User: How does this 72-residue minibinder sit on its target, the type IV pilus assembly protein PilZ from Alteromonadales?

Target: MVTLEVQFDSLAQLFRAYMPFVRHGGLFFVSSHEYQLGDWVEARYRLPESAEWHEFGGKVVWINPLGSQGGRPPGVGIAFGDEQNPHKPRIEQLLADQLGSNQLTSTM

Starting binder: NSYKNMTKEERRKVIRKNIAFLKKEGLLDDKSEFFKEVKKEYLKISREKGVDDMFYDMYEELDKAVKEEENQ

Predicted starting complex, target first:
């Protein structure tokens, strides 16, 4: 049963949620529910301009607790399951296009 | 009960705990070229727009935590 979800409205929002320091990739989800590191959760996300929900199960590898930053909401980072997952390459390609594109890096 | 924000030191402890867990699980990847590009872009945006969030502080603490563990 899905317990976490996010609808990304922009690639900038996706960029801020994506965790490239996690070996198989991961996503941060806002939640006030209490989790522990190592918990297994079911989550889903939707990319900008898409109607498709992508579901995955993953391990909680990051916790941002209540009160951790003034305006920053609490939440958890969830790792994608393994090296063969479809989510990491899908998201990294979208973000790499944005990072290396003539639209976002024109001032480099 | 009144709500309070964490101190900087409390936040650093949280970040270090998260990093330590990733290392313990063999899930920390701070060497890929994609990670390096994202880190560079994130720090650039944060500097220019003054964004203060968990991942900004995480990038600063990541190098410190790895170096401190190797030097101990």
């Amino acid at each position: 049963m899905v317990t976490l979800e996010v609808q990304f409205d922009s690639l900038a929002q996706l960029f801020r949620a994506y965790m490239p320091f996690v070996r198989h990739g991961g996503l941060f989800f806002v939640s006030s529910h209490e989790y522990q590191l190592g918990d297994w959760v079911e989550a889903r996300y939707r990319l900008p301009e898409s109607a498709e929900w992508h579901e995955f199960g993953g391990k909680v590898v990051w916790i941002n607790p209540l009160g951790s930053q003034g305006g920053r909401p609490p939440g958890v980072g969830i790792a994608f399951g393994d090296e063969q997952n479809p989510h990491k390459p899908r998201i990294e390609q979208l973000l790499a296009d944005q990072l290396g594109s003539n639209q976002l890096t024109s001032t480099m | 009960n009144s709500y309070k924000n964490m101190t900087k030191e409390e936040r650093r402890k949280v970040i270090r705990k998260n990093i330590a867990f990733l290392k313990k699980e063999g899930l920390l990847d701070d060497k890929s070229e994609f990670f390096k590009e994202v880190k560079k872009e994130y720090l650039k945006i944060s500097r220019e727009k003054g964004v203060d969030d968990m991942f900004y502080d995480m990038y600063e603490e990541l190098d410190k935590a790895v170096k401190e563990e190797e030097n101990q």

Advisor: The binder's first helix lies across a target strand, with Ile15, Asn18, Ile19 and Leu22 gathered around target Trp62. The following loop makes backbone hydrogen bonds to target Phe21 and Arg23. The second helix covers target Phe15 and Pro20, and the third also reaches target Phe21 and Trp62.

All structures and outcomes here are computed, not measured, and may be mistaken. Every swap is in the binder, and each mutant is compared with the baseline, the best design so far.

User: What does Asp53 to Gly do?

Advisor: It ranks about the same. This loop residue loses its salt bridges to target Arg16 and Arg72, so they appear dispensable.

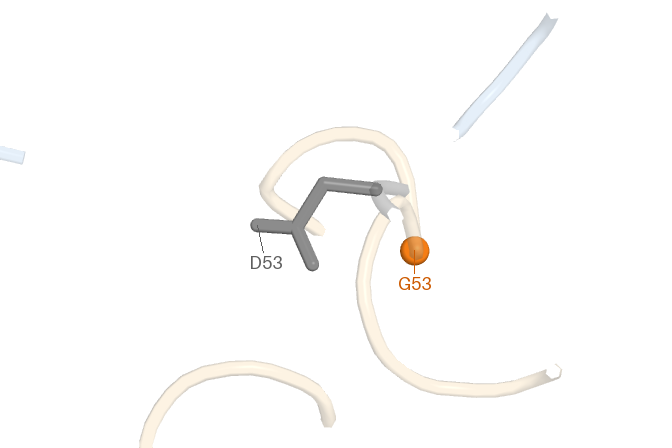
Asp53 to Gly, with the old binder overlaid on the new pose; close-ups show old side chains gray, new ones orange and any target residues blue. The close-ups each come from a single predicted structure, whose polar contacts are dashed; the text counts only contacts that most of the models share.

User: And Gly26 to Lys, Leu27 to Phe and Asp57 to Pro?

Advisor: The ranking hardly moves. In the loop, Lys26 hydrogen-bonds to target Arg23, and Phe27 adds packing on target Lys59, Val61 and Ala79. Position 57, in the third helix, stays off the interface. Proline can strain a helix, so gains and costs might cancel.

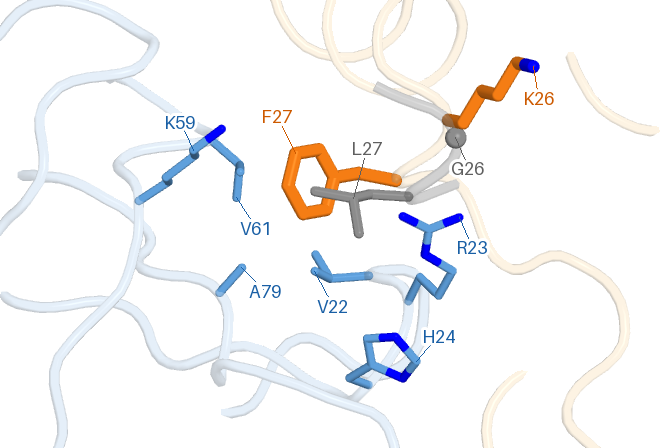
Leu27 to Phe and Gly26 to Lys, with target Arg23, Lys59, Val61 and Ala79.

User: What about Lys17 to Phe?

Advisor: This mutant is about level with the baseline. Either side chain rests on target Leu37 from the first helix, and the ring seems to add little.

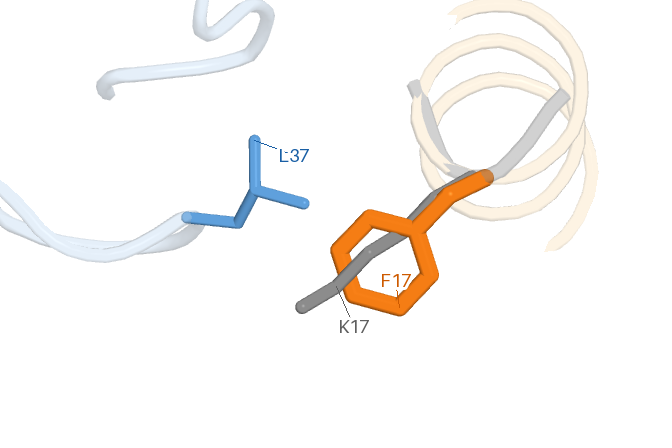
Lys17 to Phe beside target Leu37.

User: Leu27 to Ala?

Advisor: Its rank is essentially unchanged. The hydrogen bond to target Arg23 runs between backbones and survives, which probably explains why a small side chain suffices.

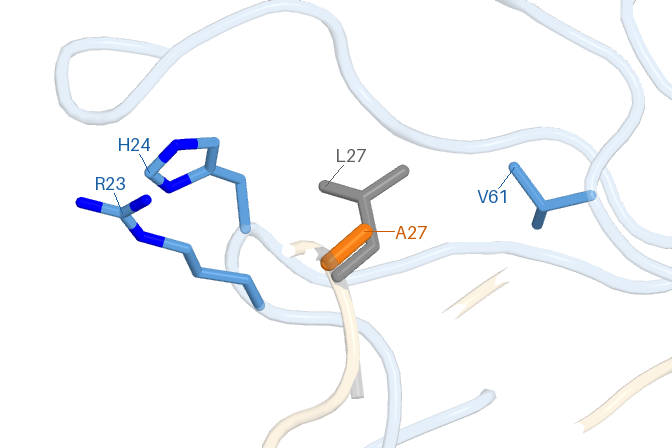
Leu27 to Ala, with target Arg23, His24 and Val61.

User: How do Lys4 to Ile, Phe21 to Leu and Phe35 to Ile fare?

Advisor: Together they rank worse. In the first helix, Leu21 keeps target Leu37 but loses the ring's contacts with target Gly38, Lys59 and Val61. In the second, Ile35 keeps target Pro20 but loses target Phe21. Loop position 4 only grazes the target either way. Reduced aromatic packing is a plausible cause, though this mutant isolates no swap.

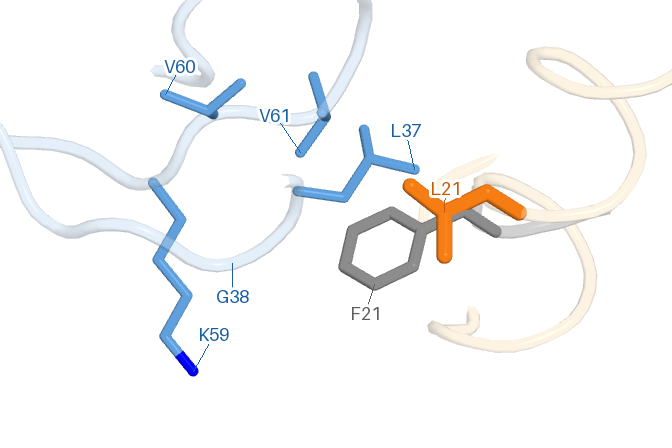
Binder Phe21 to Leu, with target Leu37, Gly38, Lys59 and Val61.

User: What about Phe21 to Tyr, Leu22 to Pro and Val38 to Leu?

Advisor: That combination ranks worse. Leu22 nestles among target Phe21, Val22, Val61 and Trp62, whereas proline merely brushes Val61 and may distort the first helix. That could outweigh Tyr21 keeping most of its packing and Leu38 gaining target Tyr18 and Leu95.

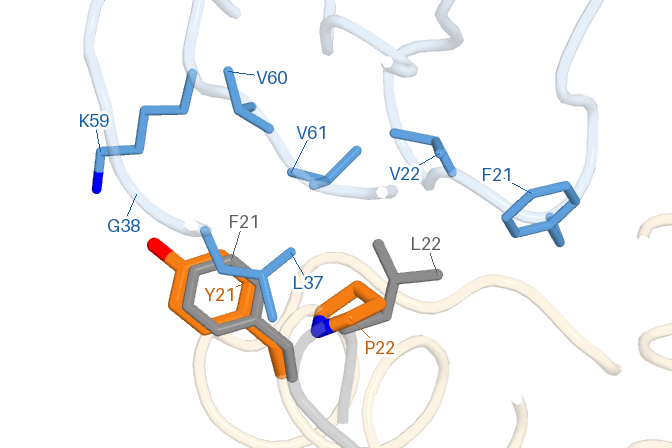
Binder Phe21 to Tyr and Leu22 to Pro, with target Leu37, Val61 and Trp62.

User: Leu27 to Glu?

Advisor: It ranks much like the baseline. Glu27 retains the backbone bond to target Arg23 and adds a salt bridge to target Lys59, but binder Phe21 loses contact with that lysine, perhaps an even trade.

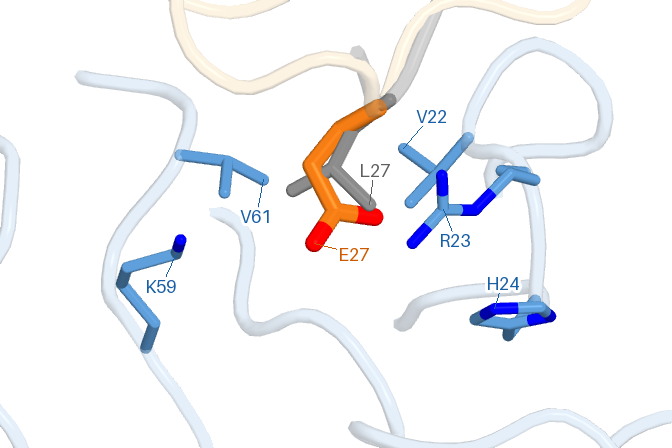
Leu27 to Glu, with target Arg23 and Lys59.

User: And Asn5 to His?

Advisor: There is no real change in rank. Asparagine skims target Gly67 and Gln69, while histidine settles against Gln69. This contact between loops seems to count for little.

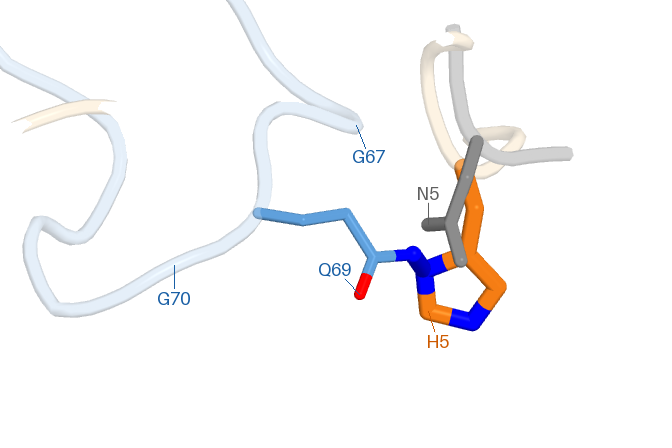
Asn5 to His, with target Gly67, Gln69 and Gly70.

User: What happens with Arg11 to Leu, Asn18 to Trp and Phe34 to Val?

Advisor: The mutant ranks worse. In the first helix, Leu11 lets go of target Gln69, and Trp18 packs more widely but forfeits asparagine's hydrogen bond to the backbone of target Ile63. In the second, Phe34 spans target Tyr18, Pro20, Glu92, Leu95, Ala96 and Leu99, while valine reaches only Glu92. Any of these losses could matter.

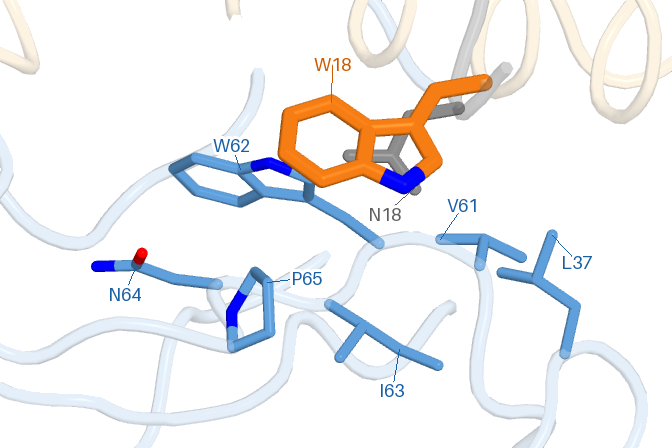
Asn18 to Trp, with target Leu37, Trp62, Ile63 and Asn64.

User: What does Phe21 to Leu do alone?

Advisor: Alone, it ranks about the same. Leu21 again keeps only target Leu37, so the earlier decline with this swap probably involves Ile4, Ile35 or the combination.

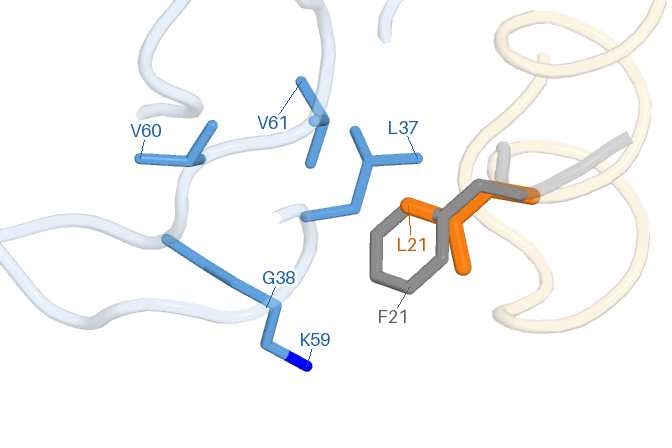
Binder Phe21 to Leu, with target Leu37, Lys59 and Val61.

User: How about Tyr3 to Phe, Phe34 to Leu and Lys39 to Arg?

Advisor: This set ranks better, and all three swaps enter the baseline. Loop residue 3 loses target Leu66. Leu34 holds target Tyr18, Pro20 and Glu92 but gives up Leu95, Ala96 and Leu99. Position 39, in the second helix, has no lasting target contact either way. The contacts do not explain the gain.

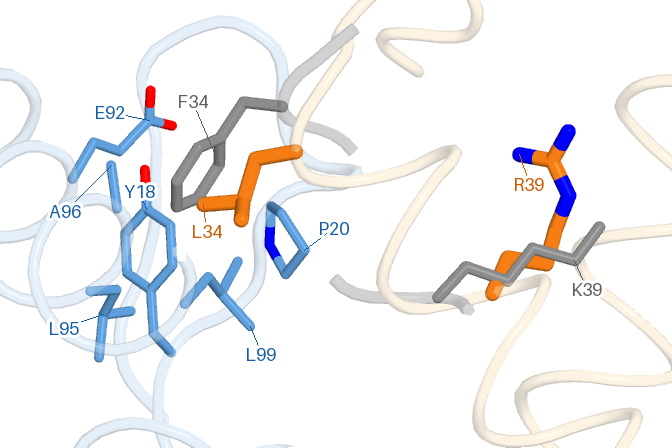
Phe34 to Leu and Lys39 to Arg, with target Tyr18, Pro20 and Glu92.

User: And Leu27 to Gln, Asp29 to Pro and Phe35 to Tyr?

Advisor: They rank worse than the new baseline. Gln27 and Tyr35 preserve their positions' contacts, but Pro29 loses the backbone bond to target Phe21, packing on target Arg23 and a salt bridge this baseline makes to target Lys88. Proline has no amide hydrogen to donate, so it may suit this loop poorly.

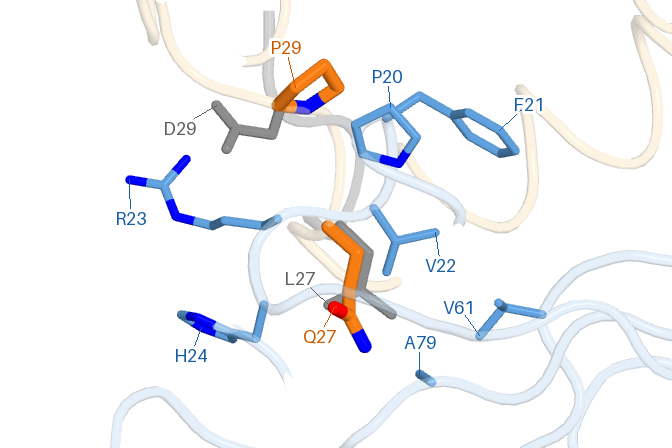
Leu27 to Gln and Asp29 to Pro, with target Phe21, Val22 and Arg23.

User: Tyr42 to Val?

Advisor: Valine ranks better and is carried forward. It still meets target Phe15 from the second helix and adds target Met108. Binder Phe55 also gains target Phe15, and binder Tyr59 gains target Phe21. The smaller side chain may let nearby groups close around this hydrophobic patch.

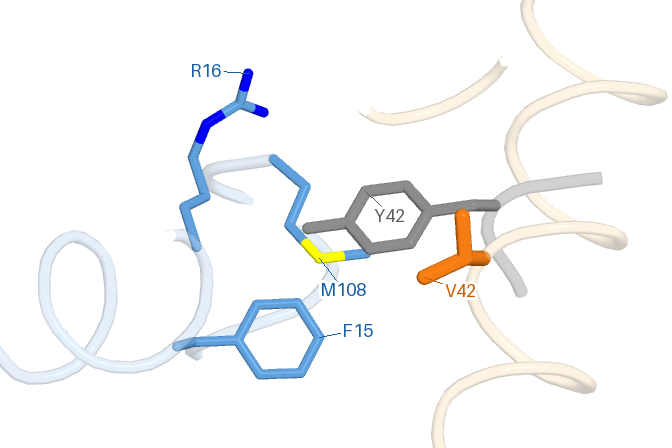
Tyr42 to Val, with target Phe15, Arg16 and Met108.

User: What about Gly50 to Glu?

Advisor: The ranking holds roughly steady. Neither residue makes a lasting target contact from this loop.

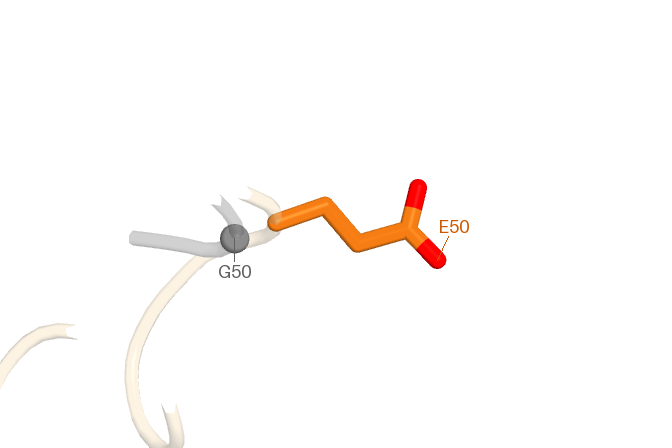
Gly50 to Glu, with no target residue near enough to draw.

User: How do Phe21 to Tyr, Asp30 to Leu and Leu34 to Phe fare?

Advisor: The resulting mutant ranks better and becomes the baseline. Tyr21 keeps target Leu37 and Val61, loses target Lys59, and hydrogen-bonds to the backbone of target Gly38, presumably through its hydroxyl. Loop residue 30 now just brushes target Phe21, and the restored Phe34 regains target Leu95 and Ala96. The new bond and broader packing may both help, but their effects cannot be separated.

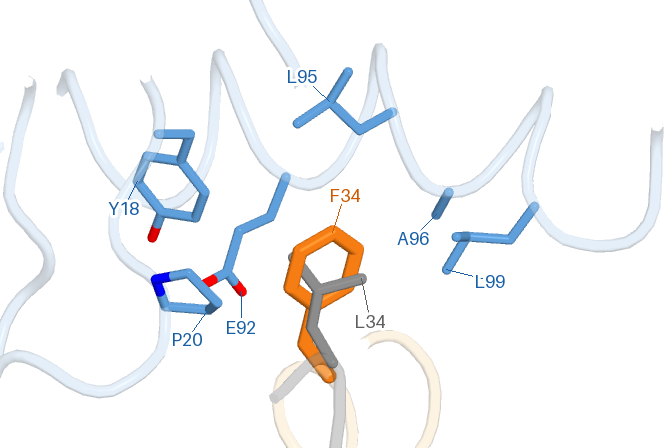
Leu34 to Phe, with target Tyr18, Pro20, Leu95 and Ala96.

User: What about Ile19 to Tyr, Asp29 to Trp and Ile45 to His?

Advisor: These rank worse. Tyr19 keeps target Trp62 and adds target Phe21, Trp29 preserves its loop contacts, and His45, in the second helix, stays on target Thr105 while adding a bond to its backbone. Nothing in those contacts accounts for the decline.

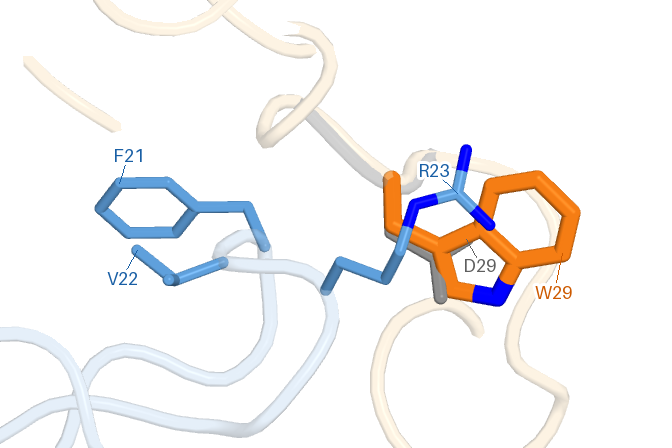
Asp29 to Trp, with target Phe21, Val22 and Arg23.

User: And Ile15 to Leu, Leu28 to Lys and Glu37 to Gln?

Advisor: This mutant ranks far worse. Leu15 stays on target Trp62, and Gln37 makes firmer contact with target Leu99. Lys28 forms a backbone bond to target Phe21, which leucine only grazes, but brings its positive charge near target Lys88. The binder shifts, and its Tyr21, Leu27 and Asp29 lose their hydrogen bonds to the target backbone. Charge repulsion may contribute, though no swap is tested alone.

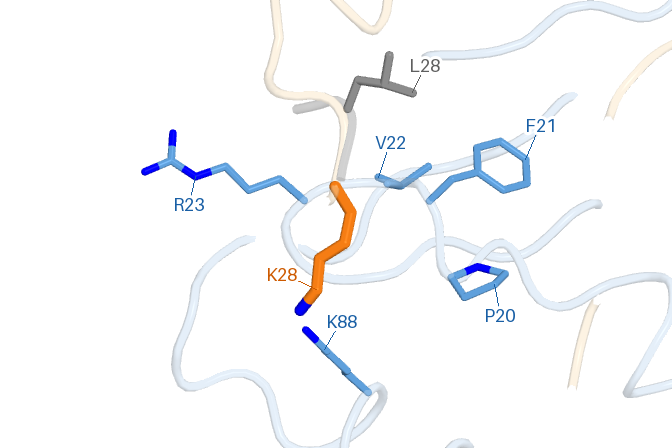
Leu28 to Lys, with the old binder overlaid on the new pose, near target Phe21, Arg23 and Lys88.

User: What do Leu27 to Glu, Glu37 to Ala and Asp53 to Lys do?

Advisor: They leave the rank about where it is. Glu27 keeps the backbone bond to target Arg23, and position 37 still only skims target Leu99. Lys53 loses the salt bridge to target Arg16 and most contact with target Gly70 and Gly71, again suggesting a tolerant position.

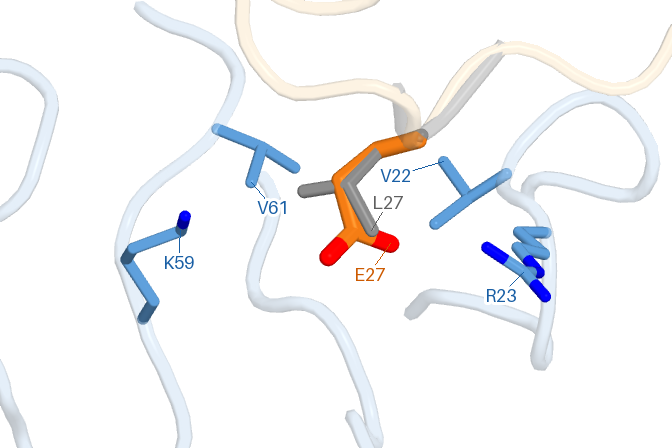
Leu27 to Glu, with target Arg23, Lys59 and Val61.

User: Which design is best overall?

Advisor: The baseline carrying Tyr3 to Phe, Phe21 to Tyr, Asp30 to Leu, Lys39 to Arg and Tyr42 to Val, with Phe34 restored. It ranks far better than the start, and its interface is predicted with confidence.

Final binder: NSFKNMTKEERRKVIRKNIAYLKKEGLLDLKSEFFKEVRKEVLKISREKGVDDMFYDMYEELDKAVKEEENQ

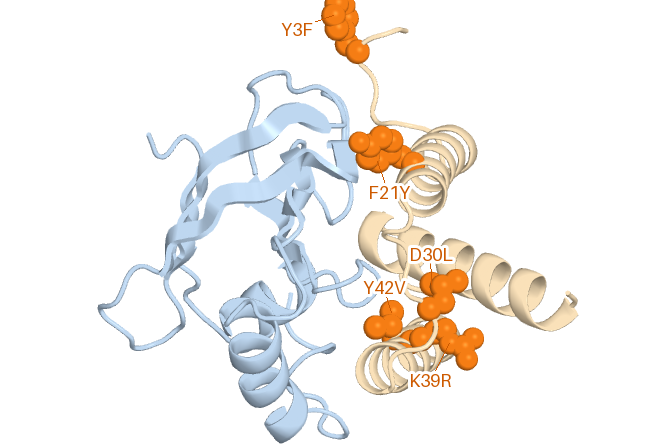
The final complex, with the target pale blue, the binder pale orange and side chains that differ from the start as orange spheres.

User: What does this target want from a binder?

Advisor: The predictions favor hydrophobic packing supported by hydrogen bonds to the target's backbone. In the first helix, that means aliphatic side chains at binder positions 15, 19 and 22 around target Trp62, Asn18 bonding to target Ile63, and Tyr21 bonding to target Gly38. In the second, the best design places Phe34 and Phe35 on target Pro20, although leucine also serves at 34. Compact, hydrophobic Val42 against target Phe15 is the only improvement traced to a single swap.

The connecting loop appears to need its backbone bonds from binder positions 27 and 29 to target Arg23 and Phe21. Side chains at binder positions 27 and 53 can vary widely, and extra contacts alone do not ensure better predicted binding.

The warnings come from combined swaps, so they are tentative. In the binder, the predictions disfavor proline at 22 or 29, positive charge at 28, bulky aromatics at 18, 19 or 29, and shrinking Phe34 to valine or Phe35 to isoleucine.